# Antibody variants against ribosomal protein L7ae

A surface that mixes charged and greasy side chains poses an awkward problem: a binder has to cover the nonpolar parts without stranding the neighbouring charges away from water. This site on the 50S ribosomal protein L7ae from Atribacterota was such a surface, built mostly from helices and loops. The binder was an antibody Fv. All structures and binding effects described here were computed, and none was tested by experiment.

Target sequence: MGLEELRTAKRVVGMRETQRAIERGRAKKVFVALDVDAPIREAIVALAREKNVPVEYVENARELGRVCGIEVRSSCAAIVEEQKG

Starting design: VH: QVQLVQSGAEVKKPGASVKVSCKASGYTITVHDIHWVRQAPGQGLEWMGYIETEVGYTKYAQNFQDRVTMTRDTSISTAYMELSRLRSDDTAVYYCARFGASPSSLGGLLYWGQGTTVTVSS VL: DIVMSQSPSSLSASVGDRVTITCKSSQSLYSSDVDKNFLAWYQQKPGKSPKLLIYWASSRASGVPDRFSGSGSGTDFTLTISSLQPEDFATYYCQQLKSSSTFGQGTKLEIK

Predicted complex (target, then binder):
């Protein structure tokens, strides 16, 4: 549930990887930080909604980065399905 | 068709508050931020802040931080900007605006309300 | 806050002229997240709301004539009107869109 699900799931991190996962139909759920540049946040949310991917907001990009195991801020991340063999 | 329709002109005295409304139609208001921009007579555009309309997160320009409140009521597709402790230099046209809908056009404020004139005079 | 310095403040030109307006920011507007610069240009006529011309520094908004072009990156940006038309006499603003926002002070383009 929520951020804890992201911590343990297969995931991608960052704007480019998240966008790519949504476009390719791999994203199960998208997380986006509220305190990031508005155009970035709106771009990801708009794309996720167009592709019918659920969106969850996170208070800030530092928290999102920490949950994903990186030492830097991240504007967004996505839980992804495992790649098919 | 996306439209942002604002409330009518207001005349206020110094020290009062004003609350301007911005009714969104042609899209679901929770999908896009609403930005507020003002313009004093003969002057340039001044960004005041935005509200993220789904959860209500706000970001304000520093000059307005202690006097502005932005809210929304998603059930009537309306965003609000309230400015308190008005003074004469708050006389301006106040606009609401939002980004374009296309992923490629999210880098600029494409849709603007018609503006609301607020006059602050004794 | 990022300061936007727009130049010139006003300018007189004739129909058919090529016009350039510049905008400089106190910090880079480039975002590696989107590989774009967070800079928009607007046109405003008296009594009217601003009209978006250019977003992401160089992309034209839908319905904007191709005589309008934007260029630049980082801290230095230019709006060019390649052949001025009568309807182009207006005030032009740049806007940075990194986390907060600020506008340039405007450039008033008048008929010579």
């Amino acid at each position: 549930m929520g951020l804890e699900e992201l911590r343990t799931a297969k995931r991608v991190v960052g704007m480019r990887e998240t966008q790519r996962a949504i476009e390719r139909g791999r994203a199960k759920k998208v997380f986006v930080a509220l305190d990031v540049d508005a155009p970035i946040r709106e771009a990801i949310v708009a794309l996720a909604r167009e592709k019918n991917v659920p969106v969850e907001y996170v208070e800030n990009a530092r928290e999102l980065g920490r949950v994903c195991g990186i030492e830097v801020r991240s504007s967004c991340a996505a839980i992804v399905e495992e790649q098919k063999g | 068709q996306v439209q942002l329709v604002q409330s009518g002109a207001e005349v206020k005295k110094p020290g009062a508050s004003v609350k301007v409304s911005c009714k969104a139609s042609g899209y679901t208001i929770t999908v896009h931020d609403i930005h507020w921009v003002r313009q004093a007579p003969g002057q340039g555009l001044e960004w005041m802040g935005y509200i993220e309309t789904e959860v209500g997160y706000t970001k304000y320009a520093q000059n307005f931080q202690d006097r502005v409140t932005m809210t929304r009521d998603t059930s009537i597709s309306t965003a609000y900007m309230e400015l308190s402790r008005l003074r004469s230099d708050d006389t301006a046209v106040y606009y609401c605006a939002r980004f374009g809908a296309s992923p490629s056009s999210l880098g600029g404020l494409l849709y603007w309300g018609q503006g609301t004139t607020v006059t602050v005079s004794s | 806050d990022i300061v936007m310095s727009q130049s010139p403040s006003s300018l007189s030109a004739s129909v058919g002229d090529r016009v350039t307006i510049t905008c400089k920011s106190s910090q880079s507007l480039y975002s590696s997240d989107v590989d774009k610069n967070f800079l928009a240009w607007y046109q405003q006529k008296p009594g009217k709301s601003p009209k978006l011309l250019i977003y992401w520094a160089s992309s034209r908004a839908s319905g904007v004539p191709d005589r309008f072009s934007g260029s630049g990156s980082g801290t230095d940006f230019t709006l060019t009107i390649s052949s001025l038309q009568p309807e182009d006499f207006a005030t032009y603003y740049c806007q940075q869109l990194k986390s907060s926002s600020t506008f340039g002070q405007g450039t008033k383009l008048e008929i010579k």

The prefixes H: and L: mark the antibody's heavy and light chains, and target residues carry no prefix. Numbering is sequential along each chain.

## Trial 1: serine in place of H:Leu106

Serine in place of H:Leu106, in CDR-H3, had a positive predicted effect. The starting design could not be placed reliably on the target, so the leucine's contacts were unknown. The serine hydrogen-bonded to the backbone of Pro39 and lay against Glu42 and Ala43, suggesting that a small polar group suited this close approach to the helix. The variant became the working design.

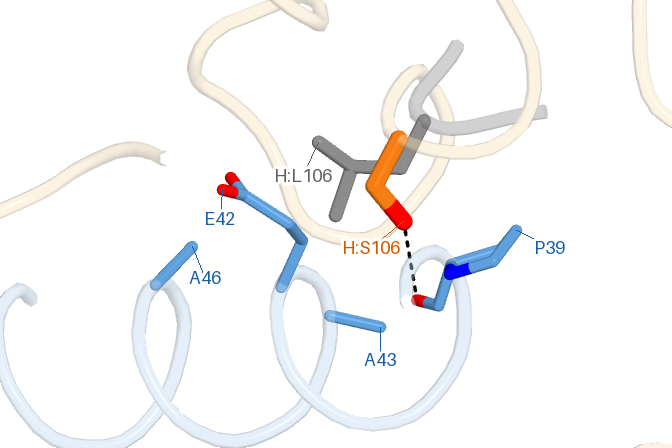
Serine (orange) in place of H:Leu106 (gray), with target residues Pro39, Glu42, Ala43 and Ala46 in blue. Each close-up shows one of several predicted models, with close polar atoms joined by dashes; the text goes by what most predictions agree on, which may be fewer bonds.

## Trial 2: serine in place of L:Leu97

With serine in place of L:Leu97, in CDR-L3, the predicted effect was strongly negative. The leucine had rested on Pro39, and without it no dependable binding arrangement emerged. The proline ring probably needed nonpolar cover that serine could not supply. Leucine stayed.

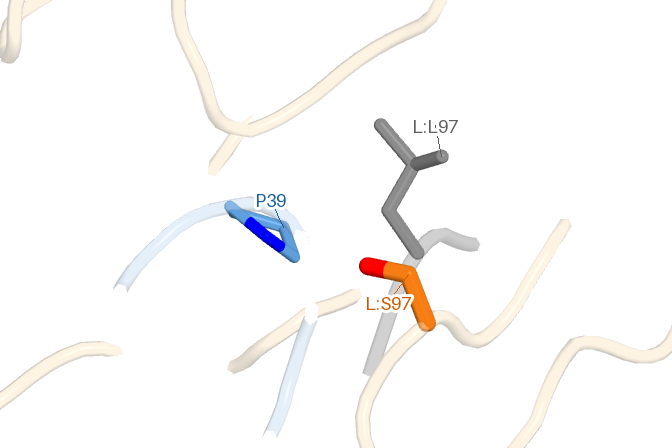
Serine in place of L:Leu97, shown with Pro39.

## Trial 3: asparagine in place of H:Glu52

Asparagine in place of H:Glu52, in CDR-H2, produced a large positive predicted effect. The glutamate had lain against Arg41 and hydrogen-bonded to target Tyr57, whereas the asparagine touched Leu34. H:Tyr50 now packed against Arg41, while H:Asp33 lost its packing against Glu42 and H:Pro103 left Ala43. A shorter, neutral side chain may have made room for H:Tyr50 and eased the crowding of negative charge around H:Asp33 and H:Glu54. The edit was carried forward.

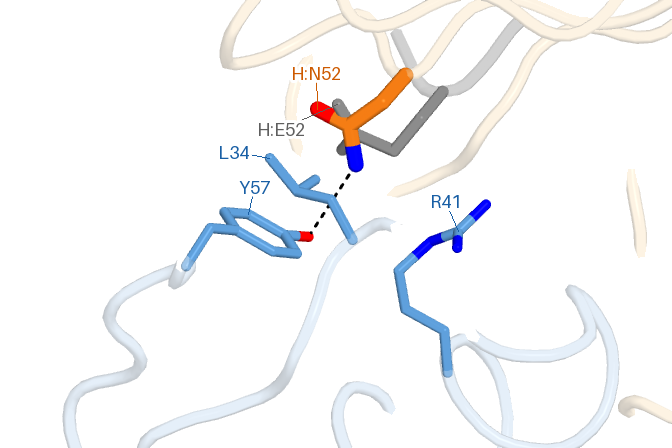
Asparagine in place of H:Glu52, with Leu34, Arg41 and Tyr57.

## Trial 4: phenylalanine in place of H:Asp33, aspartate in place of H:Asn52

Phenylalanine in place of H:Asp33, in CDR-H1, together with aspartate in place of H:Asn52, had a strongly negative predicted effect. The phenylalanine kept a backbone hydrogen bond to Glu42 and leaned on Glu42 and Val45, but the salt bridge to Arg41 was gone. H:Asp52 exchanged the Leu34 contact for a salt bridge with Arg49 and a hydrogen bond to Tyr57. Among other shifts, H:Tyr50 stopped packing against Arg41. The new contacts apparently could not repay the losses, though this trial alone could not divide the blame. Neither edit was kept.

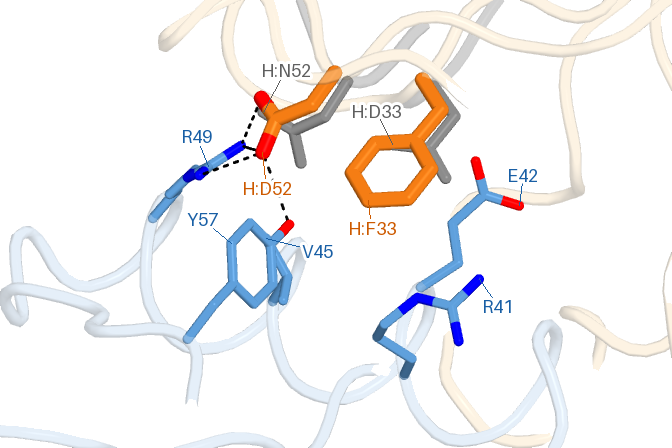
Phenylalanine in place of H:Asp33 and aspartate in place of H:Asn52, with the old binder laid onto the new pose beside Arg41, Glu42, Val45, Arg49 and Tyr57.

## Trial 5: isoleucine in place of H:His35, methionine in place of H:Phe99

The predicted effect of isoleucine in place of H:His35 and methionine in place of H:Phe99 was strongly negative. In CDR-H1, the histidine had grazed Ala38, and the isoleucine made no lasting contact. In CDR-H3, methionine met the same residues as the ring had: Ala38, Pro39 and Glu42. Elsewhere, H:Tyr50 traded its hydrogen bond to Arg41 for one to the Leu34 backbone. Either lost ring might have helped shape the interface, and both were retained.

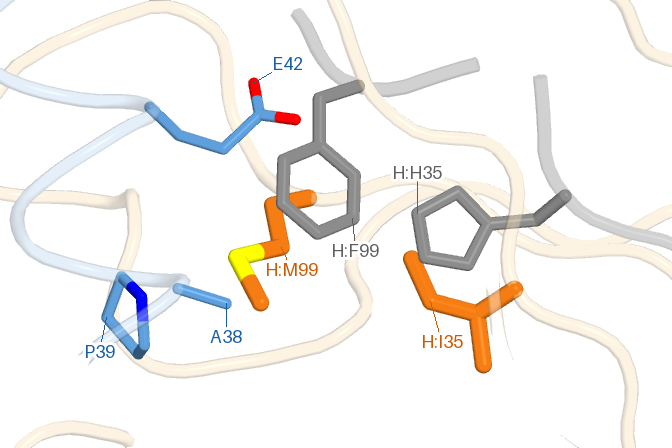
Methionine in place of H:Phe99 and isoleucine in place of H:His35, with Ala38, Pro39 and Glu42.

## Trial 6: phenylalanine in place of H:Ile29

Phenylalanine in place of H:Ile29 was predicted to be about neutral. Neither side chain at this CDR-H1 position steadily touched the target, and the working design was unchanged.

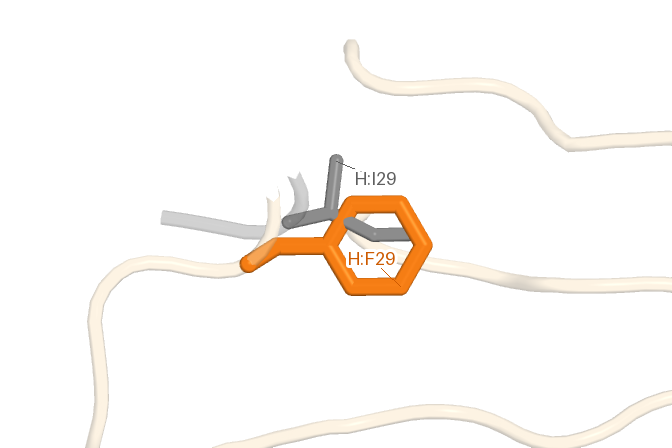
Phenylalanine in place of H:Ile29, with no target residue near enough to draw.

## Trial 7: asparagine in place of L:Asp35, serine in place of L:Phe38

Two CDR-L1 edits, asparagine in place of L:Asp35 and serine in place of L:Phe38, made little predicted difference. The first gave up a glancing contact with Arg16, and the second gave up packing against Asp37, Pro39 and Ile40. L:Ser32 also lost its bond to Arg16, but a new salt bridge between L:Lys98 and Asp37 may have compensated. The pair was not adopted.

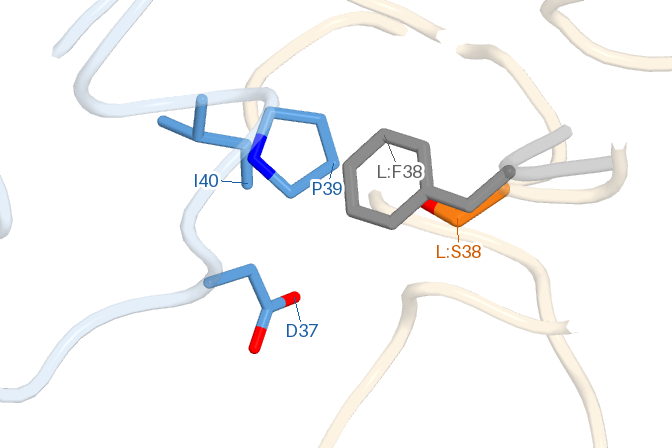
Serine in place of L:Phe38, with Asp37, Pro39 and Ile40.

## Trial 8: alanine in place of L:Ser32, tyrosine in place of L:Asp33

For alanine in place of L:Ser32 and tyrosine in place of L:Asp33, also in CDR-L1, the predicted effect was negative. The serine's backbone hydrogen bond to Arg16 dwindled to a faint touch. The aspartate had contacted Met15 and Ile40, but the tyrosine reached only Met15, and L:Phe38 came off Pro39. The loop seemed to sit less snugly, and both edits were dropped.

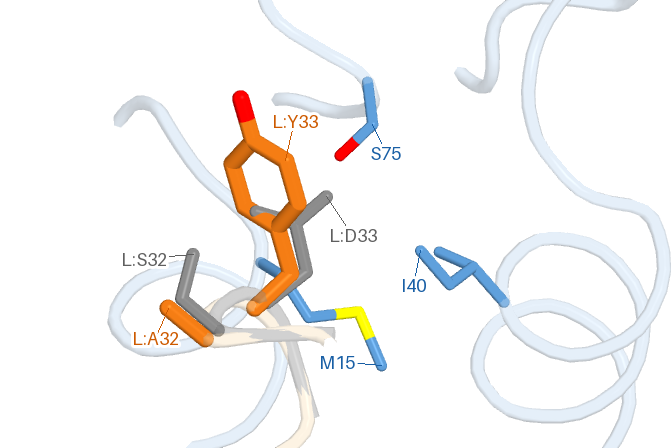
Tyrosine in place of L:Asp33 and alanine in place of L:Ser32, with Met15, Ile40 and Ser75.

## Trial 9: methionine in place of H:Asn52

Methionine in place of H:Asn52 had a negative predicted effect. It extended beyond Leu34 to Arg41 and Tyr57, while H:Tyr50 lost its packing against Arg41. Glutamate had shown a similar pattern, so a long side chain here may have competed with H:Tyr50 for the arginine. Asparagine remained.

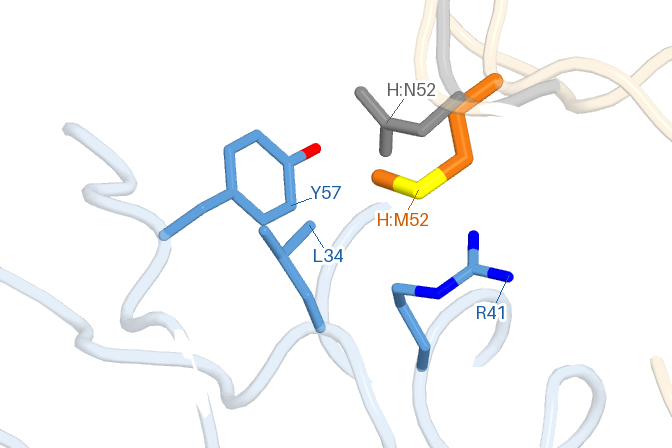
Methionine in place of H:Asn52, with Leu34, Arg41 and Tyr57.

## Trial 10: phenylalanine in place of H:Asp33

Tried alone, phenylalanine in place of H:Asp33 had a strongly negative predicted effect. The aspartate had paired with Arg41 and made a backbone hydrogen bond to Glu42, despite sitting near that residue's like charge. The variant could not be positioned with confidence and was set aside. This edit could therefore have accounted for much of the loss in trial 4.

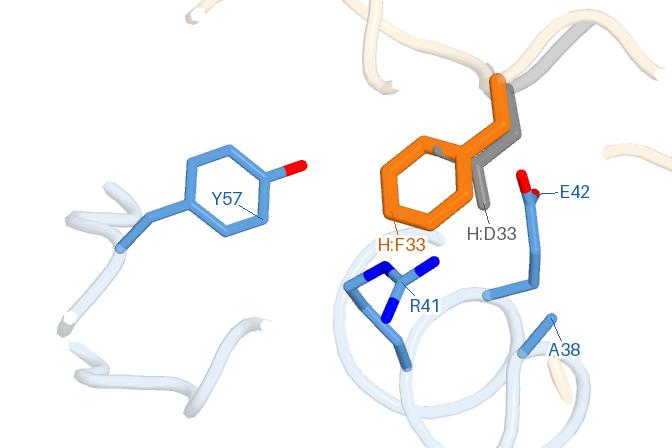
Phenylalanine in place of H:Asp33, laid onto the earlier design's pose, with Ala38, Arg41, Glu42 and Tyr57.

## Trial 11: phenylalanine in place of H:Asn52, isoleucine in place of L:Leu97

Combining phenylalanine in place of H:Asn52 with isoleucine in place of L:Leu97 gave a negative predicted effect. Like methionine, the phenylalanine added Arg41 and Tyr57 to the Leu34 contact. Isoleucine still touched Pro39, but L:Phe38 no longer did. Either bulk at the first position or altered branching at the second could have been responsible, and neither was kept.

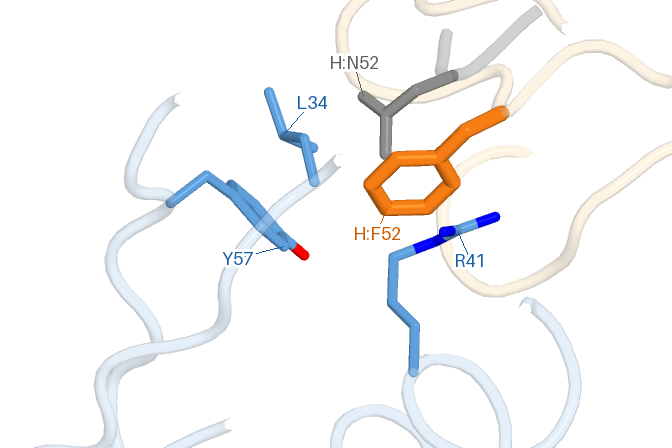
Phenylalanine in place of H:Asn52, with Leu34, Arg41 and Tyr57.

## Trial 12: threonine in place of H:Asp33

The predicted effect of threonine in place of H:Asp33 was large and negative. Threonine hydrogen-bonded to Arg41 and Glu42, preserved the backbone bond and removed the repulsion from Glu42, but it could not form the salt bridge. L:Asp33 also slipped off Ile40. Since a small polar replacement and a bulky nonpolar one both fared badly, the charge itself probably mattered. Aspartate stayed.

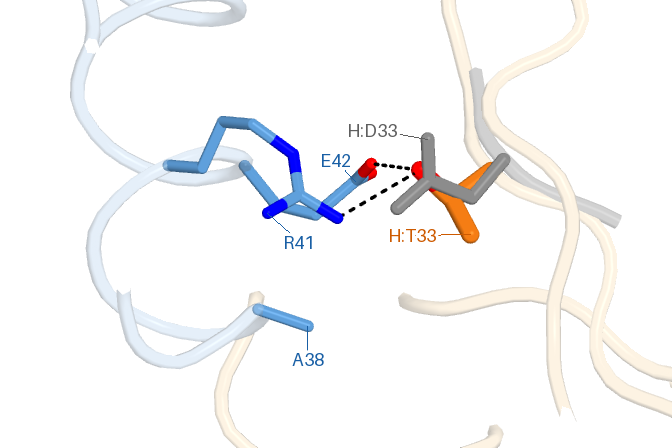
Threonine in place of H:Asp33, with Ala38, Arg41 and Glu42.

## Trial 13: aspartate in place of H:Val31, leucine in place of L:Phe38

Aspartate in place of H:Val31, in CDR-H1, and leucine in place of L:Phe38 together had a positive predicted effect. Where the valine had only brushed Val45 and Arg49, the aspartate lay along Arg49 with a salt bridge and a backbone hydrogen bond. The leucine held Asp37 and Ile40 but released Pro39. Nearby, L:Asp33 gained a hydrogen bond to Ser75 and L:Val34 settled against Ile40. The new charge pair was a plausible cause, but neither edit was tested alone. Both entered the working design.

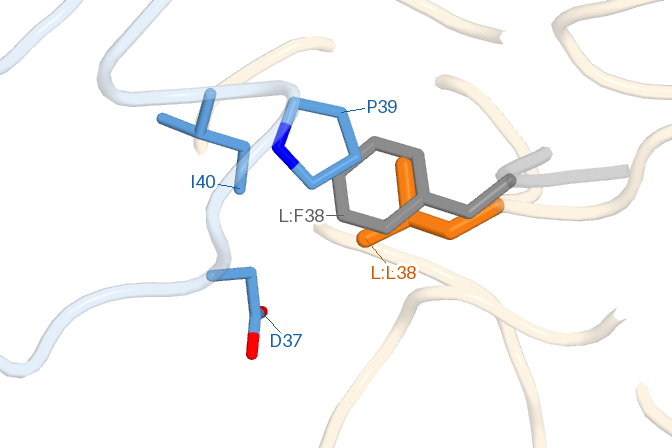
Leucine in place of L:Phe38, with Asp37, Pro39 and Ile40.

## Trial 14: threonine in place of H:Tyr57, lysine in place of L:Ser99

With threonine in place of H:Tyr57 and lysine in place of L:Ser99, the predicted effect was roughly neutral. In CDR-H2, threonine scarcely reached Leu34, which the tyrosine had covered, and H:Tyr50 lost its packing against Arg41. In CDR-L3, a marginal contact with Asp37 became a backbone hydrogen bond. Gains and losses may have cancelled, and the working design stood.

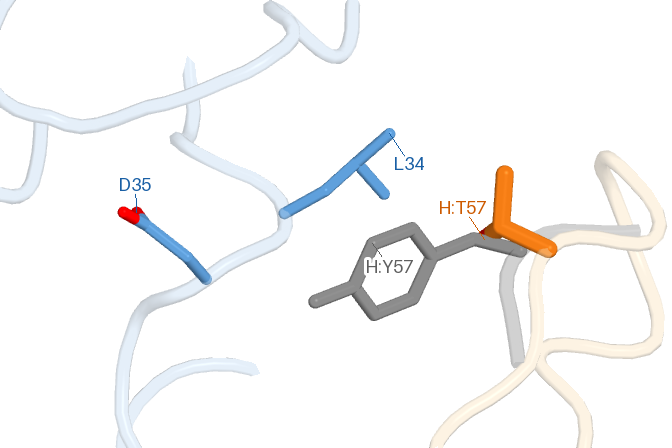
Threonine in place of H:Tyr57, with Leu34 and Asp35.

## Trial 15: phenylalanine in place of H:Ile29

Phenylalanine in place of H:Ile29, now on the updated working design, again had essentially no predicted effect. Neither residue engaged the target consistently, and isoleucine was retained.

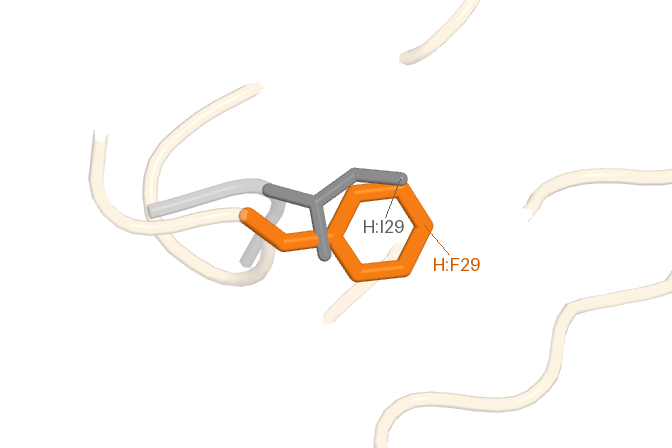
Phenylalanine in place of H:Ile29, with no target residue close enough to show.

## Trial 16: arginine in place of H:His32

Arginine in place of H:His32, in CDR-H1, came out about neutral in the prediction. The histidine had hydrogen-bonded to Glu42. The arginine formed a salt bridge with it, bonded to its backbone and lay against both it and Ala46. However, H:Ser106 lost its hydrogen bonds to the backbone of Pro39 and Ala43, perhaps offsetting the gain. The edit was not kept.

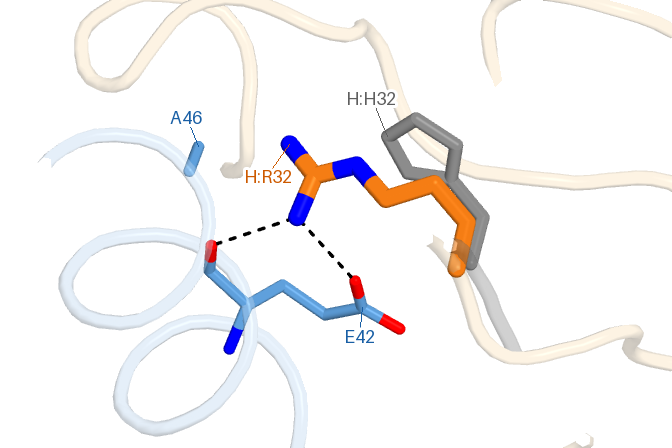
Arginine in place of H:His32, with Glu42 and Ala46.

## Trial 17: glutamate in place of H:Pro103

Glutamate in place of H:Pro103, in CDR-H3, left predicted binding about the same. The proline had rested on Ala46 and Leu47. The glutamate touched Ala43 and Leu47 and hydrogen-bonded to Gln19, but its approach to the like charge of Glu23 may have erased any benefit. Proline stayed.

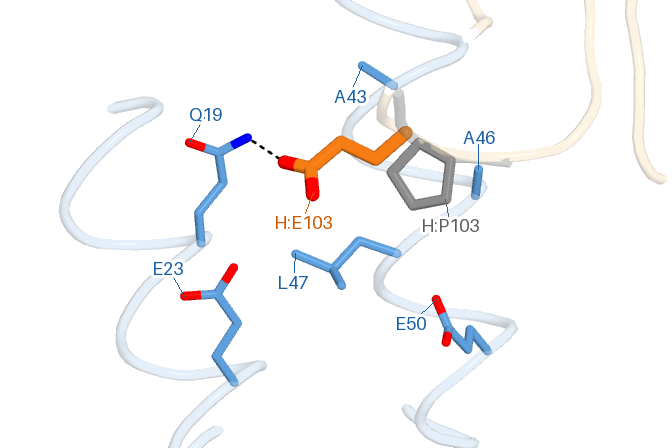
Glutamate in place of H:Pro103, with Gln19, Glu23, Ala43, Ala46, Leu47 and Glu50.

## Trial 18: valine in place of H:Pro103, isoleucine in place of L:Trp56

Valine in place of H:Pro103 and isoleucine in place of L:Trp56, in CDR-L2, had a negative predicted effect. The valine kept Leu47 but lost Ala46, and the isoleucine gave up the tryptophan's contact with Pro39. Although L:Leu38 moved onto Pro39, H:Ser106 lost its bonds to the target backbone and H:Asp31 its packing against Arg49. The fit along the helix appeared looser, through either edit or both, and neither was adopted.

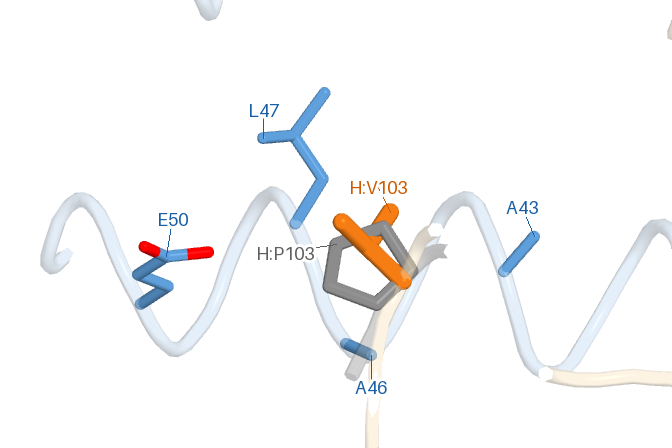
Valine in place of H:Pro103, with Ala43, Ala46, Leu47 and Glu50.

## The final design

The best design was that of trial 13, carrying H:Asp31, H:Asn52, H:Ser106 and L:Leu38. Relative to the start, the predicted effect was strongly positive, and the interface was modelled with confidence.

Final design: VH: QVQLVQSGAEVKKPGASVKVSCKASGYTITDHDIHWVRQAPGQGLEWMGYINTEVGYTKYAQNFQDRVTMTRDTSISTAYMELSRLRSDDTAVYYCARFGASPSSSGGLLYWGQGTTVTVSS VL: DIVMSQSPSSLSASVGDRVTITCKSSQSLYSSDVDKNLLAWYQQKPGKSPKLLIYWASSRASGVPDRFSGSGSGTDFTLTISSLQPEDFATYYCQQLKSSSTFGQGTKLEIK

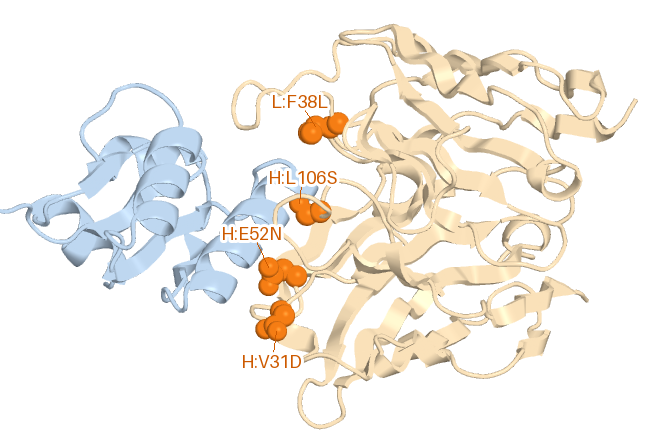
The final complex, with the target pale blue, the binder pale orange and side chains that differ from the start as orange spheres.

## What this target wanted from a binder

The predictions favored acidic partners for the target's arginines. The clearest case was H:Asp33 against Arg41, while H:Asp31 against Arg49 was supported only as part of a pair. They also favored small, neutral, polar side chains at H:Ser106, bonded to the helix backbone, and H:Asn52, which in the final model hydrogen-bonded to Tyr57 while H:Tyr50 held Arg41.

Around Pro39, the favored designs kept aromatic or aliphatic cover from H:Phe99, L:Trp56 and L:Leu97, although only the leucine was tested alone. CDR-L1 covered Met15 and Ile40, and CDR-H2 covered Leu34. H:Ile29, H:His32 and H:Pro103 each tolerated a substitution without benefit.

The predictions argued against removing the charge at H:Asp33, putting a long or bulky residue in place of H:Asn52, or shrinking L:Leu97 to a polar one. Extra contacts seemed to count for little when they came at the expense of a neighbour's.